Designing a minibinder against a GIY-YIG domain protein

The target is a GIY-YIG catalytic domain-containing protein from Mycobacteriaceae. Its binding site spans helices, strands and loops, and is rich in arginine, lysine, serine and threonine.

Target sequence: MDAVARVLAGLSAARSQLADLNAPAAPGVYAFFLRDPGALPGLDESADGIVYIGLSTNLAQRDVDTHFRAGQSGFSTLRRTLGALLIADLGLQPRPRGFGASDSNYRSYRFDEAGEERRSAWMRGHLDVAVQPVADPKQLERALVAIARPPLNLTLWANPDAAAIKAARKACVAAARAAENR

The starting binder, a helical protein of 67 residues: QLTLKELKDLAKEMVPDEDDLAIGVDILEEGEKRYGPDDPRYQRVAKNILDDDEHEYKLAYDEIIRN

This is the structural model for those sequences.
Amino acid sequence: MDAVARVLAGLSAARSQLADLNAPAAPGVYAFFLRDPGALPGLDESADGIVYIGLSTNLAQRDVDTHFRAGQSGFSTLRRTLGALLIADLGLQPRPRGFGASDSNYRSYRFDEAGEERRSAWMRGHLDVAVQPVADPKQLERALVAIARPPLNLTLWANPDAAAIKAARKACVAAARAAENR
Amino acid sequence: QLTLKELKDLAKEMVPDEDDLAIGVDILEEGEKRYGPDDPRYQRVAKNILDDDEHEYKLAYDEIIRN
Repeated sequence: MDAVARVLAGLSAARSQLADLNAPAAPGVYAFFLRDPGALPGLDESADGIVYIGLSTNLAQRDVDTHFRAGQSGFSTLRRTLGALLIADLGLQPRPRGFGASDSNYRSYRFDEAGEERRSAWMRGHLDVAVQPVADPKQLERALVAIARPPLNLTLWANPDAAAIKAARKACVAAARAAENR
Repeated sequence: QLTLKELKDLAKEMVPDEDDLAIGVDILEEGEKRYGPDDPRYQRVAKNILDDDEHEYKLAYDEIIRN
């Protein structure tokens, strides 16, 4: 088993709920796993349930916890993607991040406070997490994504669902722009 | 110290998600406008965007865009 495959197997074996995670104050990668098969409909799942891989310059600095907090919507690729996929299931209405003239006001769309909490609750109820400390997480992240092929990573592998997911995010951006016209 | 253009070019290389990149570029542009290129707050934020650190995007957005 090569070193990258060994890291992936270790992540899968160490996965836990967020409340049980004890991440070190070190750079590294993190992975999210879908706890129950089929809870994220319409996407091919990997054999081990892994759905997303990201990196952090400090695993203990709550980067992982940030994905689960309400109000972090537009700053987390995972939260933006999950929000776009769960619009109907969670009754989400995209809104601008704040008020400004730039495209980032809409690209970093959010939902109202209740919607943000419903998405955070969904993540806590359906996702497990694991971390792997490493001094240079960027290279490891790329290698892990290439092998694990996580359905919610839209880059770093030839994801067959990437175009559909990007379209869903663009619809959220358009809806956020429309909401500003009220 | 890197120029805004150099930072944007590096961000294109280092940040793979196109929406994250667009958000990061907007933060870099507004941060330089608000604080100037030599301000330590701007330089720290710029480095953290290049690391694609999602926590630091939130911090930078709140400091630069919302305020």

All structures and outcomes here are computed predictions, and none has been measured. Each step mutates the reference, meaning the best design so far.

In the first step, binder Asp20 to Ser and Glu54 to Asp together produce a large loss in predicted binding. In the reference, both residues hydrogen-bond to target Thr77, and Asp20 forms a salt bridge with target Arg80. Serine lacks the charge and aspartate has less reach than glutamate, so either could be responsible. The variant cannot be placed reliably on the target and is set aside.

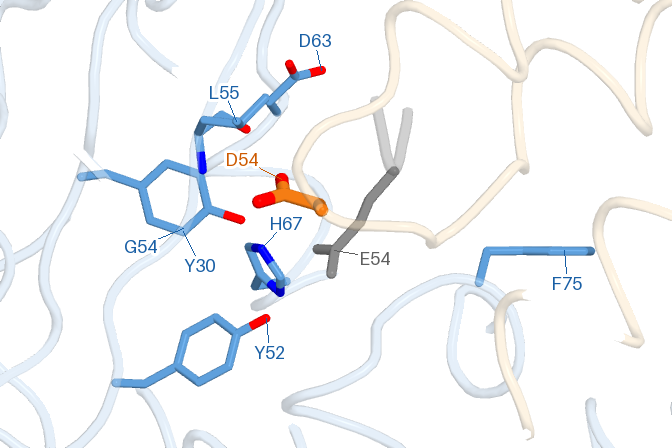
Binder Glu54 to Asp is laid onto the reference pose, with the old side chain gray, the new one orange, and target residues including Tyr52, Asp63 and Phe75 blue. The close-ups each come from a single predicted structure, whose polar contacts are dashed; only those that persist from model to model count as bonds in the text.

For the binder's Asp53 to Gln variant, predicted binding strength holds about steady. A hydrogen bond to target Thr57 gives way to packing against the same residue, suggesting that neither that bond nor the charge is essential here. The reference stays.

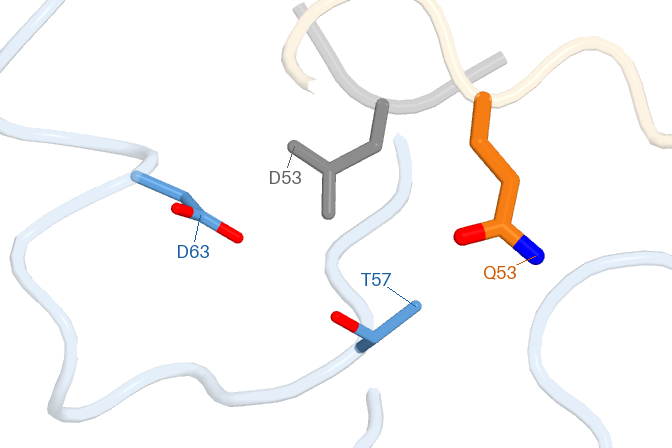
Binder Asp53 to Gln is shown with target Thr57 and Asp63.

If the binder acquires Lys58 to Asn, the complex is expected to be about as stable as before. Lysine, in the fourth helix, lies against target Gln72 and Phe75, while the shorter asparagine keeps only Phe75. New contacts elsewhere, including a hydrogen bond from binder His55 to target Gln61, may compensate. The mutation is not kept.

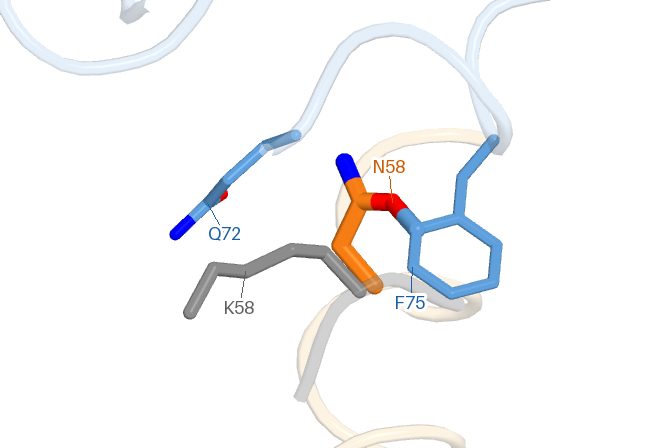
Binder Lys58 to Asn is shown with target Gln72 and Phe75.

A binder carrying Asp53 to Glu and Glu54 to Asn is predicted to bind less well than the reference and is dropped. Its placement is uncertain, so its new contacts are unknown. Since position 53 tolerates glutamine, suspicion falls on losing Glu54, which touches target Ser76 and hydrogen-bonds to both the side chain and backbone of Thr77.

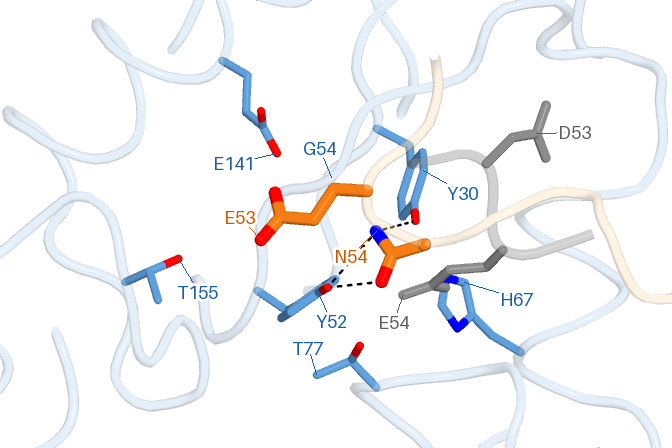
Binder Glu54 to Asn and Asp53 to Glu appear with target residues including Tyr52, Thr77 and Glu141.

Binder Asp17 to Gln with Asp52 to Trp is estimated to diminish binding sharply, and neither is kept. Both sit in loops, but Asp17 forms salt bridges with target Arg80 and Arg169, whereas Asp52 only grazes target Leu55 and Lys138. Lost charge pairing is a plausible cause, though with no dependable structure the bulky tryptophan cannot be excluded.

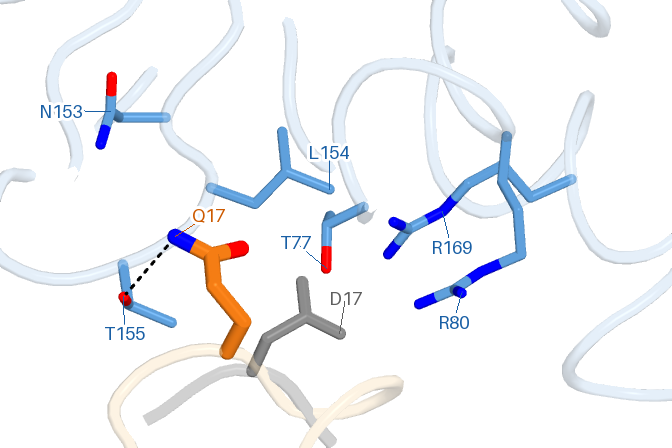
Binder Asp17 to Gln appears with target residues including Thr77, Arg80 and Arg169.

After Ile23 to Ser in the binder's second helix, the modelled interface is less stable, so isoleucine stays. It rests against target Arg107 and Ser108. The variant's position is unresolved, but a small polar serine probably cannot replace that packing surface.

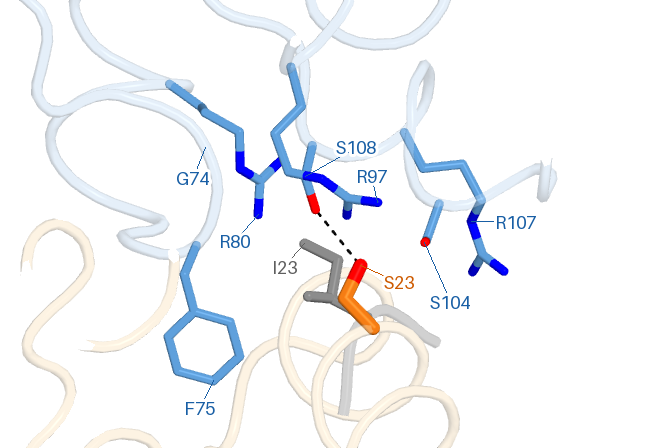
Binder Ile23 to Ser appears with target residues including Phe75, Arg107 and Ser108.

Introduced into the reference, Asp26 to His produces no net change in predicted binding and is not kept. This second-helix position trades hydrogen bonds to target Ser102 and Ser104 for contact with target Phe99, while still touching Ser104. Packing by the ring may offset the lost bonds.

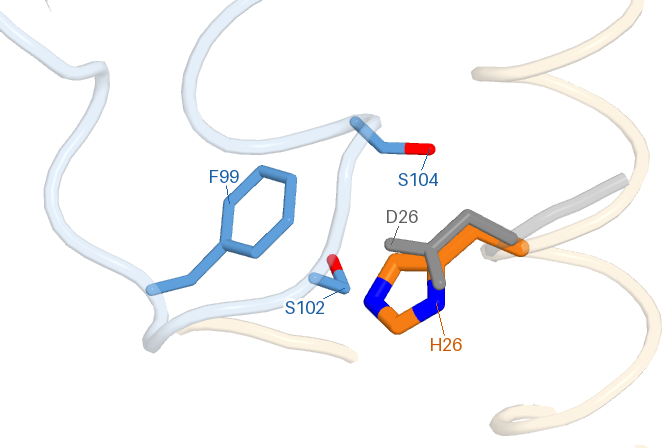
Binder Asp26 to His is shown with target Phe99, Ser102 and Ser104.

For the binder with Asp26 to Glu and Tyr57 to Leu, predicted binding strength grows greatly. The longer glutamate keeps the hydrogen bonds to target Ser102 and Ser104 and adds one to the Ser104 backbone. In the fourth helix, leucine settles against target Phe75, which tyrosine only brushes. Binder Tyr61 also gains a hydrogen bond to the backbone of target Gly98. Either mutation could drive the gain, and both enter the new reference.

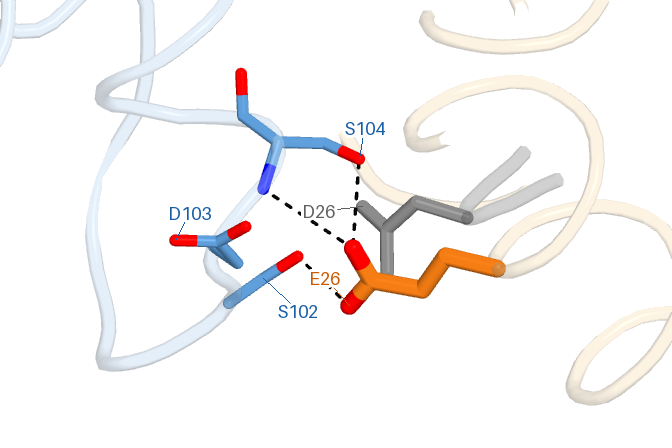
Binder Asp26 to Glu is shown with target Ser102, Asp103 and Ser104.

If this reference acquires Glu26 to Ser and Leu57 to Tyr, the complex is expected to be far less stable. Serine hydrogen-bonds only to the side chain of target Ser104, while tyrosine still meets target Phe75. The binder shifts, and its Met14 and Pro16 lose their packing against target Lys138 and Leu156, respectively. Glu26 and Leu57 stay, their separate contributions unresolved.

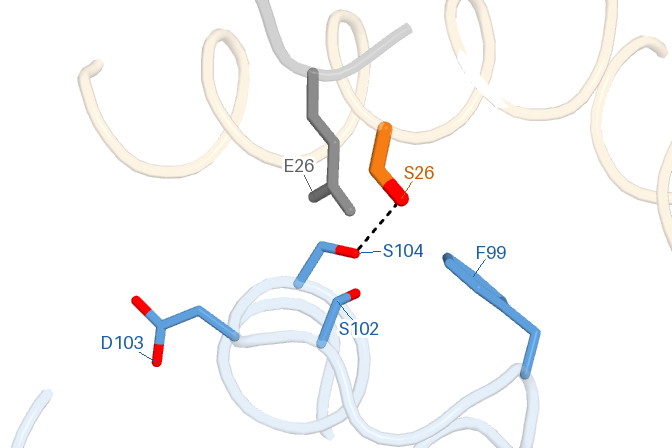
Binder Glu26 to Ser is shown with target Phe99, Ser102, Asp103 and Ser104.

A binder carrying Tyr61 to Gln falls far short of the reference in predicted binding. From the fourth helix, tyrosine lies against target Phe75, Arg97 and Ser104 and hydrogen-bonds to Asn105 and the Gly98 backbone. Glutamine instead touches target Phe75 and Phe99 and bonds to Ser108. These contacts apparently cannot replace a broad ring tipped with a hydroxyl, and Tyr61 is retained.

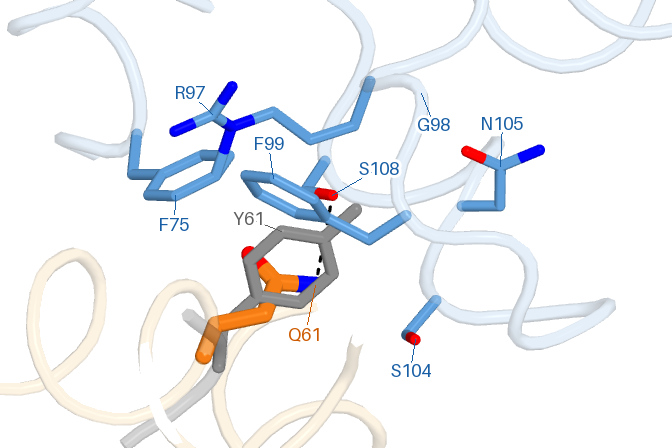
Binder Tyr61 to Gln appears with target residues including Phe75, Gly98, Asn105 and Ser108.

Binder Asp17 to Ser with Glu26 to Asp is estimated to weaken binding severely, leaving the reference unchanged. No reliable arrangement emerges. Serine removes the charge that pairs with target Arg80 and Arg169, and the shorter aspartate may miss the backbone of target Ser104, so both could contribute.

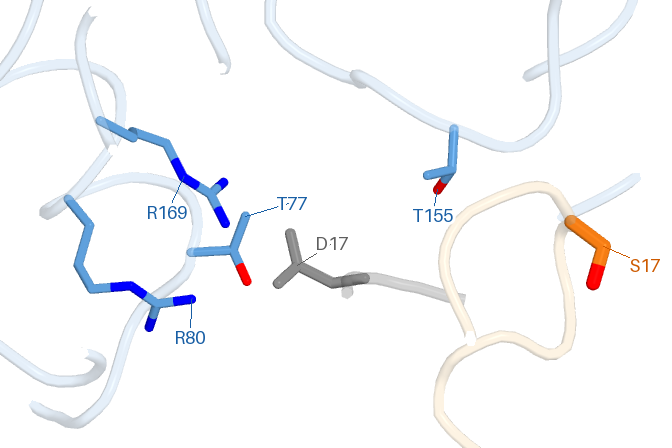
Binder Asp17 to Ser is laid onto the reference pose beside target Thr77, Arg80, Thr155 and Arg169.

After binder Met14 to Phe and Glu54 to Lys, the modelled interface is much less stable, and the pair is dropped. In the reference, Met14 in the first helix contacts target Lys138, and Glu54 forms a salt bridge with target Arg62. Lysine could repel that arginine and rigid phenylalanine might fit poorly, but the variant's placement is too uncertain to tell.

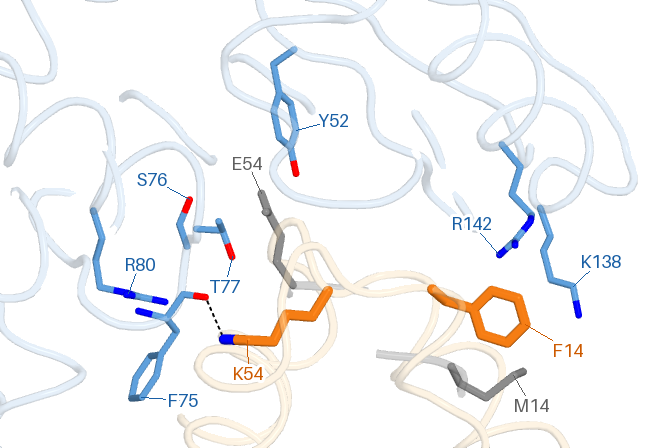
Binder Glu54 to Lys and Met14 to Phe appear with target residues including Ser76, Thr77 and Lys138.

Introduced into the reference, Pro16 to Ser produces a gain in predicted binding and is carried forward. Proline rests against target Thr155 and Leu156, while serine keeps the Leu156 contact and makes a backbone hydrogen bond to Thr155. Nearby, binder Glu18 gains a salt bridge with target Lys166. Replacing proline frees a backbone NH and relaxes the chain, which may let this loop fit more closely.

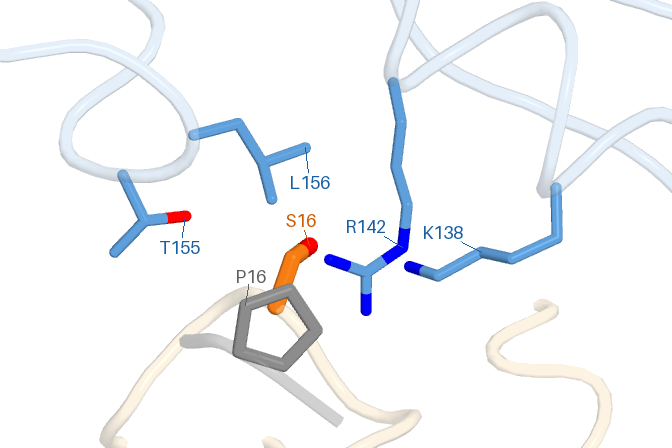
Binder Pro16 to Ser is shown with target Lys138, Arg142, Thr155 and Leu156.

For the binder with Asp51 to Ser and Asp52 to Gly, predicted binding strength grows, and this variant becomes the reference. At the end of the third helix, position 51 loosens its contact with target Thr57. Position 52 loses a salt bridge with target Lys138 but also sheds a negative charge close to target Glu141. Meanwhile, binder Asp53 gains contact with target Ser56, and binder Glu56 hydrogen-bonds to target Thr57. Less repulsion or a more flexible loop could explain the gain.

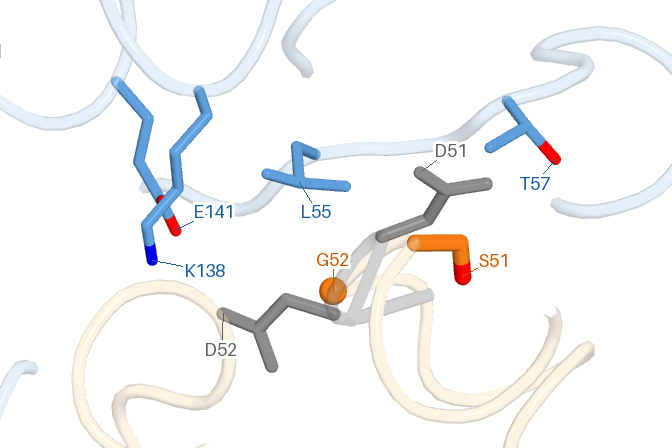
Binder Asp52 to Gly and Asp51 to Ser are shown with target Leu55, Thr57, Lys138 and Glu141.

If the binder acquires Ile65 to Val, the complex is expected to remain about as stable. Isoleucine, late in the fourth helix, rests against target Ser102, which the smaller valine only skims. That contact seems to matter little, and the reference stays.

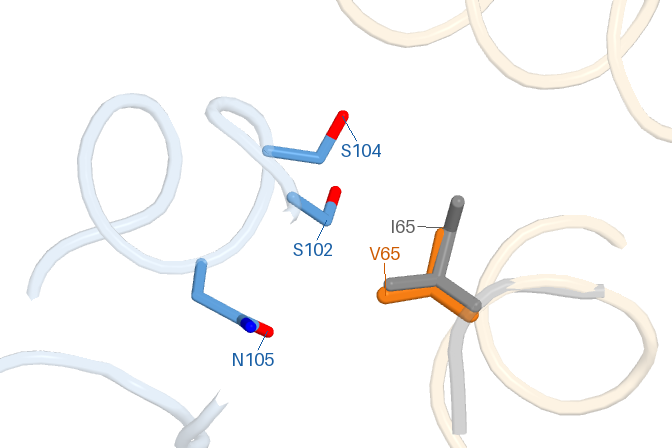
Binder Ile65 to Val is shown with target Ser102, Ser104 and Asn105.

The best design overall combines Pro16 to Ser, Asp26 to Glu, Asp51 to Ser, Asp52 to Gly and Tyr57 to Leu. It is predicted to bind far better than the start, with a confidently modelled interface.

Final sequence: QLTLKELKDLAKEMVSDEDDLAIGVEILEEGEKRYGPDDPRYQRVAKNILSGDEHELKLAYDEIIRN

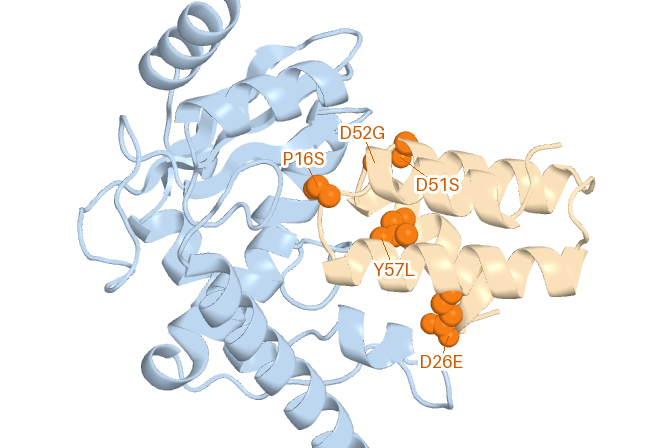
The final complex is shown with the target pale blue, the binder pale orange and the side chains that differ from the start as orange spheres.

Against this target, the predictions favor acidic side chains facing the arginines. Binder Asp17, Asp19 and Asp20 engage the group formed by target Arg80, Arg107 and Arg169, while binder Glu54 meets target Arg62 and Thr77. They also favor substantial side chains around target Phe75, supplied by binder Ile23, Leu57 and Tyr61, and a glutamate at binder position 26 reaching target Ser102 and Ser104. Small residues are favored in and beside the binder's loops, with serine at 16 and the serine and glycine pair at 51 and 52.

Single mutations support the choices at binder positions 16, 23 and 61 most directly, while the rest depend on paired mutations or contacts alone. The predictions argue against replacing Ile23 or Tyr61 with smaller polar residues and, less certainly, against neutralizing Asp17 or Asp20, shortening Glu54 or reversing its charge, and placing an acid beside target Glu141.